The target is hypoxanthine/guanine phosphoribosyltransferase from Methanosarcina acetivorans.

Target sequence: MLERLKDSLVNSPVIKRGEYNYFIHPISDGVPSIDPRLIEEIANYIIRIADMDVDTILTIEAMGIPVANALSLKTGIPLTIVRKRPYFLEGEVELSQSTGYSKGVLYINGLKKGDRVVIVDDVISTGGTLLALVKALQNMGVEITDVISVIGRGAGYFKLRELGVEPKILVTIDVSEKGVEIQDVFGDQ

Starting minibinder sequence: LEREWDRVLERAHEVLMEEGMDSRAAYVRFAERLAAVLDPEDRERVARIVRDAGGSFPAQLVVLLQRLKRKSRALSDEEQARIIAHIARLLDN

The predicted pose of the binder on its target:
């Protein structure tokens, strides 16, 4: 299951930047390019495992967009994108994110109380961005059916459980100077 | 009942998305026969799917079945079982 994704991950280049091992992958970085067969494999798997009975597919720019857009095209469900800049529209919701290393501001448009969403992200590591997003959506009265990440690195997302959310991570990896190793595949057992 | 819903939805994904039906007409027939267990809102949704669907047709049917599961939670266990059996019969034909 997810053979193209797993194969591409284990063959990802790893670059050492300081003490961190940084992997480069089409899904997380758009580099070198995104094979349509890879993205379709991912989209089909998400449709299999996620509650897609929603008003919109919600993602965060930039690299959540390719997978979320593939889902949108296949399901006919609209795509909503959380932006890193404001548009000052009525009903826009601002949220700040803190990750311990940086701060960013996110802006939600096009959602209202009672909307149902599925959140789709490319990579989860600390989970700080998703935590902030989930809190904001719950405060708005938006129903979150599932939180999906294609790739997972680390385990910092445990705080999402305090909000009643358990992310579904398609492939969990470990990254070292020797490369990328697959640790888990969601729904493979 | 939850286990039965999970089983039939997994089978639906296999038939509609992975194996594929024999033709577009087979997908249309599935959608039209599914309408018998849908409320008026979702019957209109089926009509739109049939009219407008390009390459997204099978995935839209899978999502429609997930929607039917959610709406069916208000029904008796007996009614839910009948809907599940109806879906299973459609997937086998």
């Amino acid at each position: 299951m997810l053979e193209r994704l797993k194969d591409s991950l284990v063959n990802s280049p790893v670059i050492k930047r300081g003490e961190y091992n940084y992997f480069i992958h089409p899904i997380s970085d758009g580099v070198p390019s995104i094979d349509p067969r890879l993205i379709e494999e991912i989209a089909n798997y998400i449709i299999r495992i996620a509650d897609m009975d929603v008003d919109t597919i919600l993602t965060i720019e930039a690299m959540g967009i390719p997978v979320a857009n593939a889902l949108s095209l296949k399901t006919g469900i609209p795509l909503t994108i959380v932006r890193k800049r404001p548009y000052f529209l009525e009903g826009e919701v601002e949220l700040s994110q803190s990750t311990g290393y940086s701060k960013g501001v996110l802006y939600i448009n096009g959602l209202k109380k009672g909307d149902r969403v599925v959140i789709v992200d490319d990579v989860i590591s600390t989970g700080g961005t998703l935590l902030a997003l989930v809190k904001a959506l719950q405060n708005m009265g938006v129903e979150i059916t599932d939180v999906i990440s294609v790739i997972g690195r680390g385990a910092g997302y445990f705080k999402l459980r305090e909000l009643g959310v358990e992310p579904k991570i398609l492939v969990t990896i470990d990254v070292s100077e020797k490369g990328v190793e697959i640790q888990d595949v969601f729904g493979d057992q | 009942l939850e286990r039965e819903w999970d089983r039939v939805l997994e089978r639906a994904h296999e038939v509609l998305m992975e194996e594929g039906m024999d033709s577009r007409a087979a997908y249309v027939r599935f959608a039209e026969r599914l309408a018998a267990v849908l409320d008026p809102e979702d019957r209109e949704r089926v009509a739109r799917i049939v009219r407008d669907a390009g390459g997204s047709f099978p995935a839209q049917l899978v999502v429609l079945l997930q929607r039917l599961k959610r709406k069916s939670r208000a029904l008796s266990d007996e009614e839910q079982a009948r809907i599940i059996a109806h879906i299973a019969r459609l997937l086998d034909n």

All structures, and every verdict on whether a swap helps, harms or preserves binding, are computed rather than measured.

The first mutant changes the binder's H to Y at position 13, in helix 1, and V to F at position 62, in helix 4. Owing to these swaps, the modelled complex strengthens, and this becomes the working design. Y13 keeps the histidine's hydrogen bond to the backbone of target N44 and its packing against target I47 and R48. F62, like the valine, rests on I47. Binder M17 now reaches I47 too, while binder A59 loses target K74 and binder V63 loses target T75. Larger rings may cover I47 more fully, but neither swap can be credited alone.

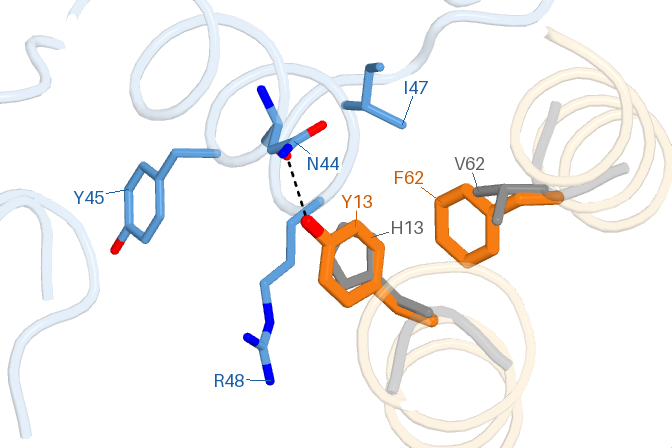
H to Y at position 13 and V to F at position 62 near target N44, I47 and R48, with old side chains gray, new ones orange and target residues blue. Dashes in these pictures mark polar contacts in a single prediction; only those that persist from model to model count as bonds in the text.

With E to R at position 14 and R to L at position 67 in place, predicted binding is weaker than for the working design, which is kept. In helix 1, E14 only grazes target R48, and R14 finds no lasting partner. In helix 4, L67 still lies against target D53 but cannot form the arginine's salt bridge. That loss is a plausible cause, though binder M17 also leaves target I47.

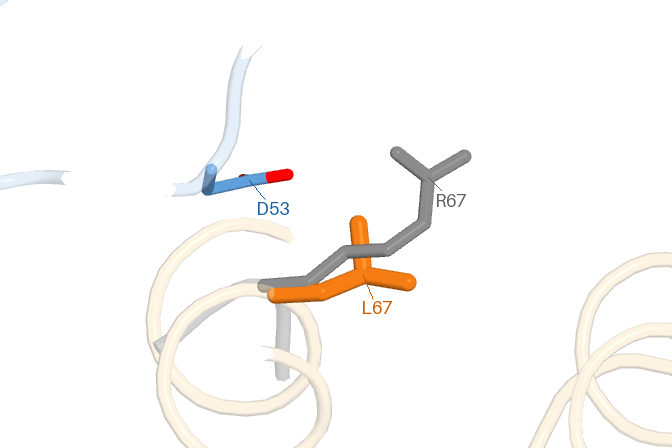
R to L at position 67, beside target D53.

Introduced together, Y to F at position 13 and R to A at position 73 are neutral for predicted binding, and neither is adopted. F13 still packs against target I47 and R48 but, lacking a hydroxyl, drops the hydrogen bond to target N44. Position 73, in helix 4, has no stable contact either way. Here the ring seems to matter more than its hydrogen bond.

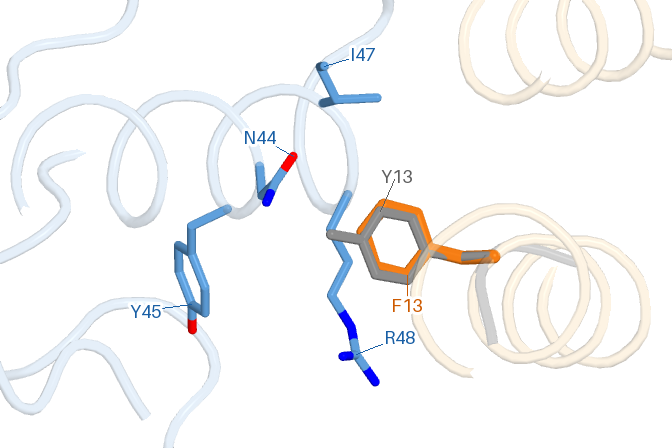
Y to F at position 13, with target N44, I47 and R48.

The binder with Y to L at position 13 and F to Y at position 62 is predicted to underperform the working design and is set aside. L13 touches target R48 but gives up N44 and I47, while Y62 stays on I47. New packing by binder A59, Q60 and V63 along target K74 to G76 does not compensate. Leucine may be too short, or the added hydroxyl at 62 may suit a nonpolar contact poorly.

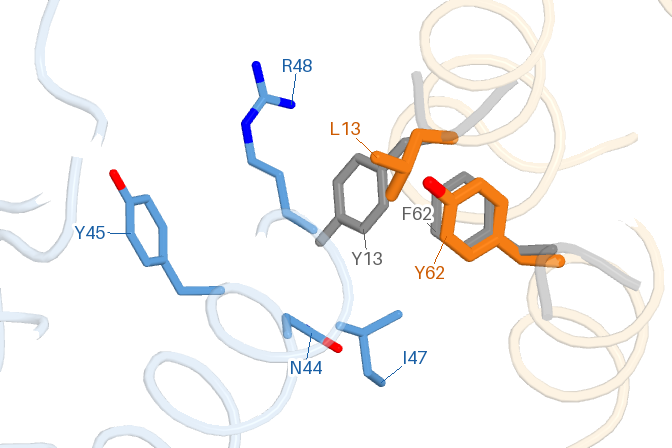
Y to L at position 13 and F to Y at position 62, with target N44, I47 and R48.

Owing to S to Y at position 56 and F to E at position 62, the modelled complex weakens sharply, and the working design stands. S56, at the start of helix 4, normally touches target K74, and F62 covers target I47. The mutant cannot be placed reliably, so its contacts are unknown. A charge against isoleucine would be costly, but the bulky tyrosine may also contribute.

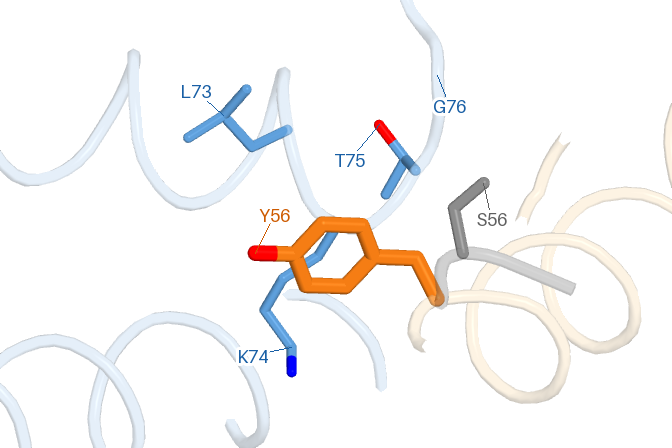
S to Y at position 56, beside target L73 to G76.

With R to K at both positions 67 and 70 of helix 4, computed binding is far weaker than for the working design, so the arginines stay. K67 touches target D53 without a salt bridge. K70 bridges to target D51 as well as D53, but stops packing against target R116 while remaining near its positive charge. Elsewhere, binder R45 gains a bridge to D53, binder Y13 leaves target I47, and binder Q66 shifts a backbone hydrogen bond from target M52 to I47. Charge alone appears insufficient; arginine's reach and flat, hydrogen-bonding tip may matter.

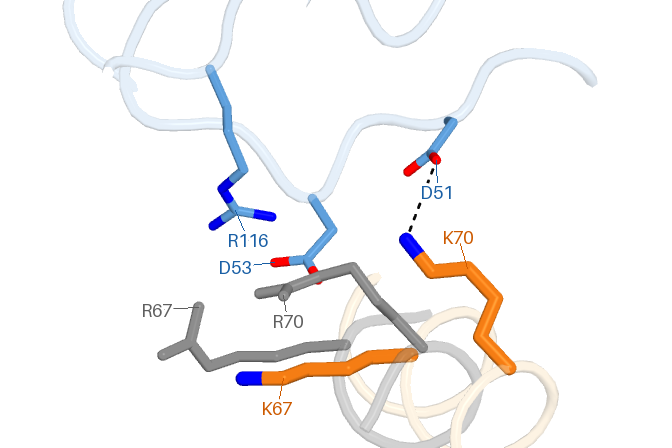
R to K at positions 67 and 70, with target D51, D53 and R116.

Made together, Y to H at position 13 and E to F at position 18 are a large setback for predicted binding and are dropped. The restored histidine keeps target N44 and R48 but loses I47. E18, also in helix 1, forms a salt bridge with R48, whereas F18 makes no sustained contact. Either loss could loosen this helix's hold.

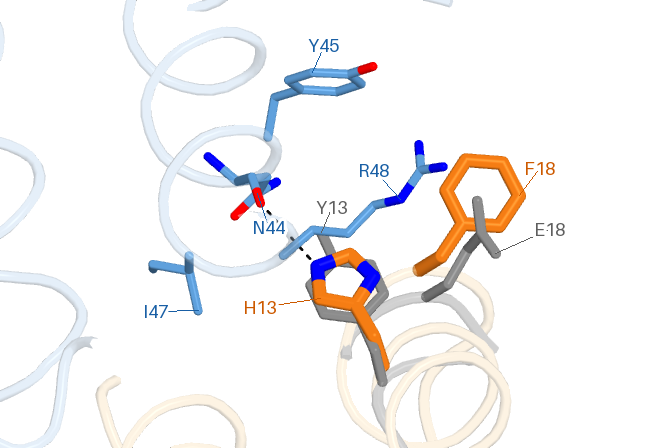
Y to H at position 13 and E to F at position 18, with target N44, I47 and R48.

The binder with F to S at position 62 and R to M at position 70 is predicted to fall far short of the working design, which stays. No trustworthy arrangement of the complex emerges. On chemistry alone, serine is too small to replace the ring on target I47, and methionine cannot form a salt bridge with target D53.

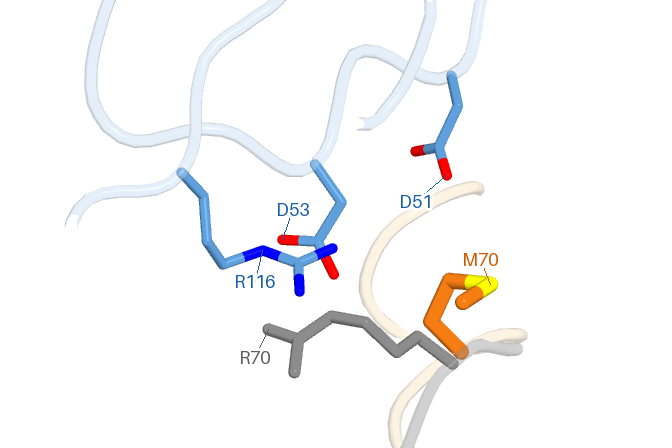
R to M at position 70, with target D51, D53 and R116.

Owing to G to A at position 55 and S to H at position 56, the modelled complex strengthens, and both swaps enter the working design. H56 keeps the serine's contact with target K74 and extends to target L73. Binder V63 regains target T75 as binder A59 loses it, and binder M17 leaves target I47. A55, in the loop before helix 4, has no regular target contact, just like the glycine. The gain could come from broader packing at 56, a stiffer loop, or both.

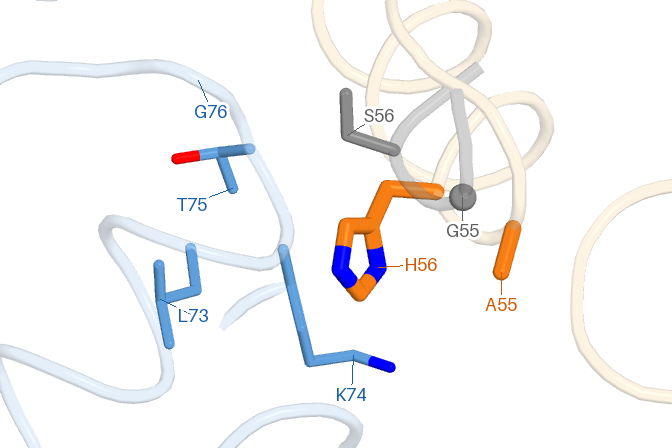
G to A at position 55 and S to H at position 56, with target L73 to G76.

With V to L at position 63 and R to E at position 70 in place, predicted binding is much weaker, and neither swap is kept. In the working design, V63 in helix 4 sits against target M52 and T75, and R70 pairs with target D53. The mutant's placement is too uncertain to read. Glutamate would probably repel D53, and the leucine's effect cannot be separated from that.

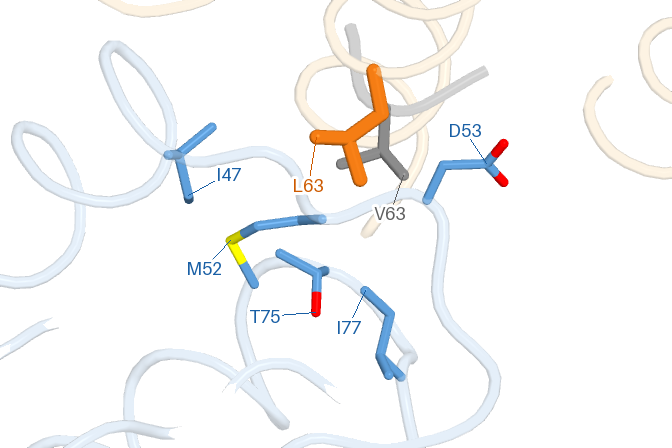
V to L at position 63, with target I47, M52, D53 and T75.

Introduced into the working design, H to T at position 56 and R to Y at position 70 are a major setback for computed binding and are discarded. T56 loses target L73 and lies along K74 to G76. Y70 gives up target D53 and R116 and merely brushes E143. Nearby packing shifts, with binder Q60 and V63 leaving target T75 and binder A59 reaching it. The missing arginine is the likelier cause, though this pair does not isolate it.

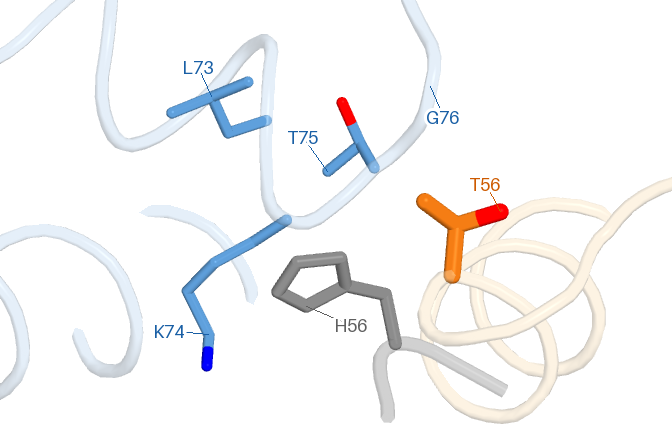
H to T at position 56, beside target L73 to G76.

The binder with E to D at position 18 and Q to W at position 60 is expected to underperform the working design and is not retained. In helix 4, W60 keeps the glutamine's packing on target T75, adds G76, and hydrogen-bonds to the backbone of K74 and T75. However, the shorter D18 loses the salt bridge to target R48, and binder V63 comes off T75. Added contacts need not make a better design.

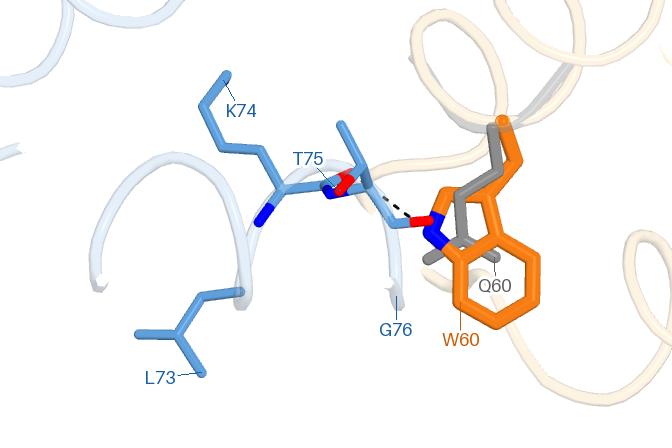
Q to W at position 60, with target K74, T75 and G76.

After P to E at position 40 and Q to R at position 60, the modelled complex holds about as well as before, and the working design is unchanged. Position 40, in helix 3, does not engage the target with either residue. R60 stays on target T75 and adds hydrogen bonds to the backbone of L73 and K74. These may only repay the cost of ordering a long side chain and stripping away its water.

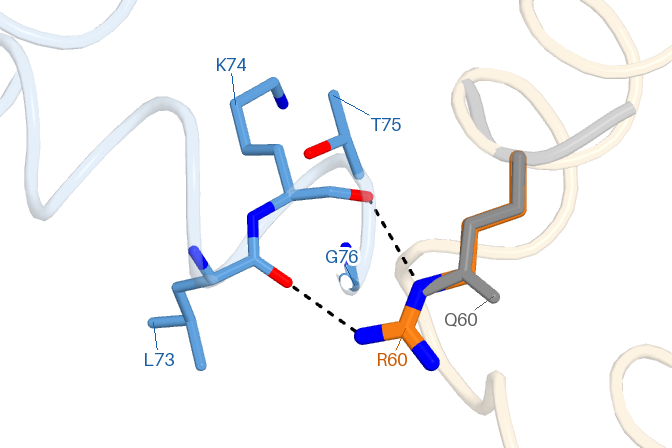
Q to R at position 60, with target L73, K74 and T75.

With H to Y at position 56 and R to Q at position 70 in place, predicted binding is far weaker than for the working design, which is retained. Y56 touches target L73 and K74 just as histidine does. Q70 hydrogen-bonds to target D51 but loses the D53 salt bridge and the R116 packing, while binder Q66 gains a hydrogen bond to the backbone of target I47. Since position 56 keeps its partners, suspicion again falls on position 70.

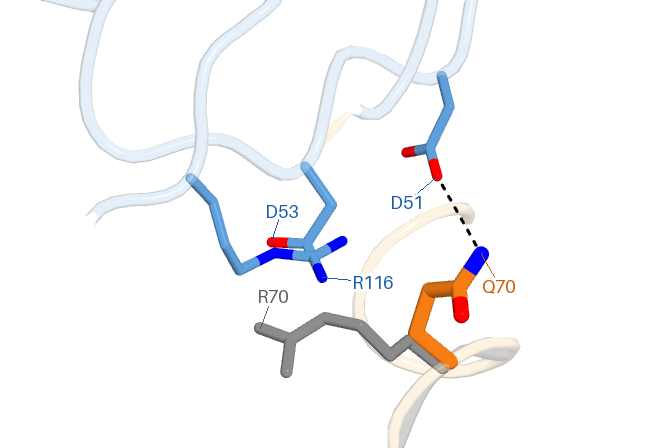
R to Q at position 70, with target D51, D53 and R116.

Introduced together, F to M at position 57 and H to F at position 86 improve predicted binding and join the working design. The positions lie in helices 4 and 5 respectively, and neither makes a persistent target contact before or after. The contacts do not explain this gain; an effect on the binder's own packing is possible.

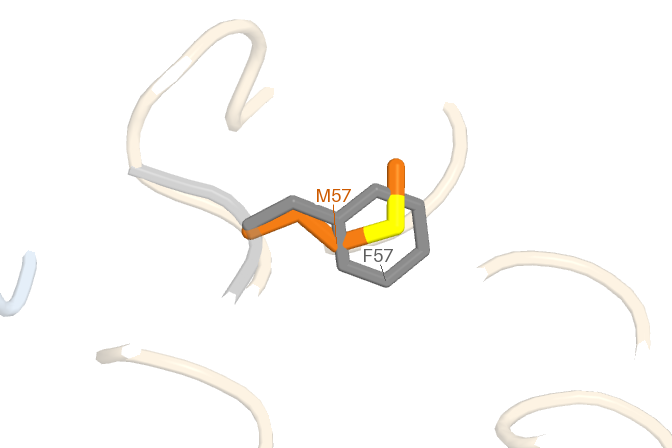
F to M at position 57, with no target residue near enough to be drawn.

The binder with Y to E at position 13 and E to D at position 18 is predicted to trail the working design by a wide margin and is set aside. E13 trades the hydrogen bond to target N44 for a salt bridge with target R48, and this time D18 keeps its bridge to R48. Binder E10, however, loses its own, and binder H56 leaves target L73, although binder M17 regains target I47. The acids may be competing for one arginine, and removing the ring may add to the cost.

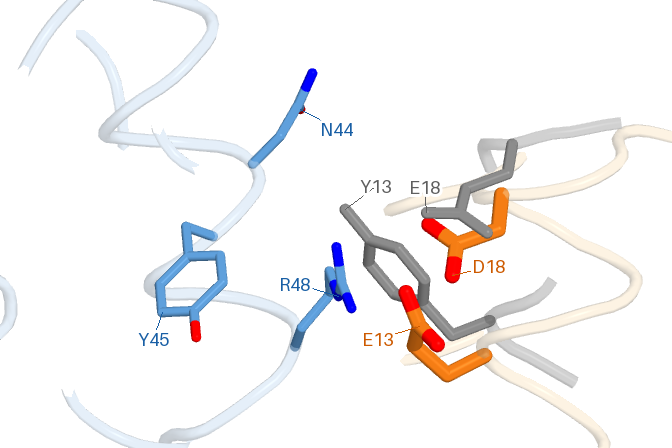
Y to E at position 13 and E to D at position 18, with target N44, Y45 and R48.

Owing to Y to F at position 13 and Q to R at position 60, the modelled complex weakens greatly, and the working design stands. F13 packs against target N44, I47 and R48 without the hydrogen bond. R60 replaces packing on target T75 with hydrogen bonds to the backbone of T75 and G76, and binder H56 gains contacts along the same stretch. Each swap appears earlier in a neutral mutant, and the contacts do not readily explain the difference. Tolerance seems to depend on the surrounding sequence.

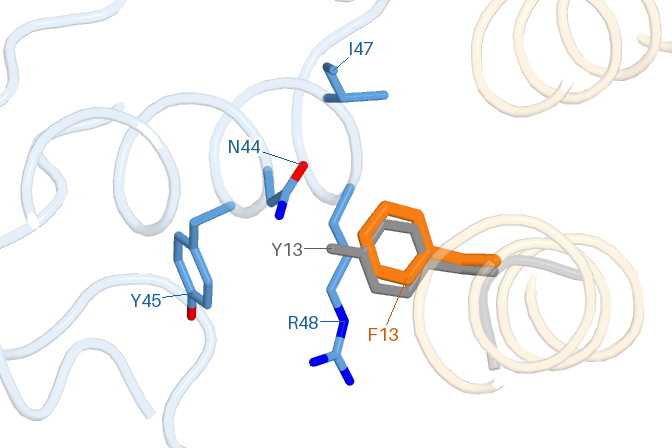
Y to F at position 13, with target N44, I47 and R48.

The best design carries Y13, A55, H56, M57, F62 and F86. It is predicted to bind far better than the starting minibinder, and its interface is modelled with confidence.

Final sequence: LEREWDRVLERAYEVLMEEGMDSRAAYVRFAERLAAVLDPEDRERVARIVRDAGAHMPAQLFVLLQRLKRKSRALSDEEQARIIAFIARLLDN

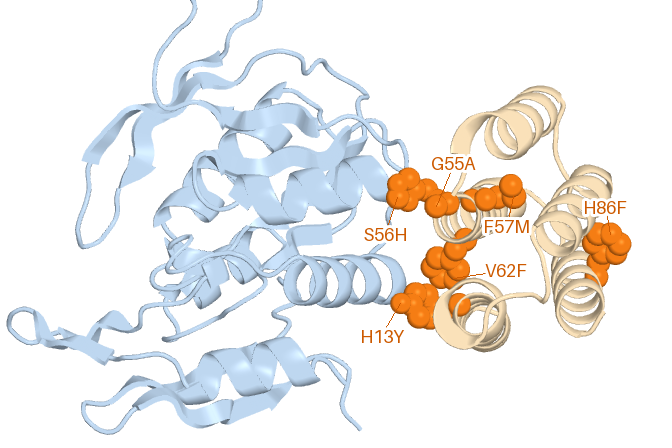
The whole final complex, with the target pale blue, the binder pale orange and side chains that differ from the start as orange spheres.

The predictions favor a binder that meets this target through helices 1 and 4. The most consistent preference is for arginine at 70, paired with target D53 and lying against target R116 despite their like charges. Every mutant replacing it, even with lysine, fares far worse, although each carries a second swap. Arginine is also favored at 67, facing D53. Beside these, binder Q66 hydrogen-bonds to the backbone of target A50 and M52, and binder V63 packs on M52, but neither is tested alone.

Around target I47 and R48, the predictions favor phenylalanine at 62, tyrosine at 13, and glutamates at 10 and 18 that reach R48, though position 10 is never varied. Along target L73 to T75, they favor histidine at 56, accompanied by alanine at 55, with glutamine sufficient at 60. M57 and F86 are worth keeping as a pair.

On the evidence of these paired swaps, the predictions argue against replacing either arginine, putting a polar or charged residue at 62, removing the ring at 13, or shortening the acid at 18. They show no benefit from a larger side chain at 60, and they caution against assuming that swaps tolerated in separate mutants will be tolerated together.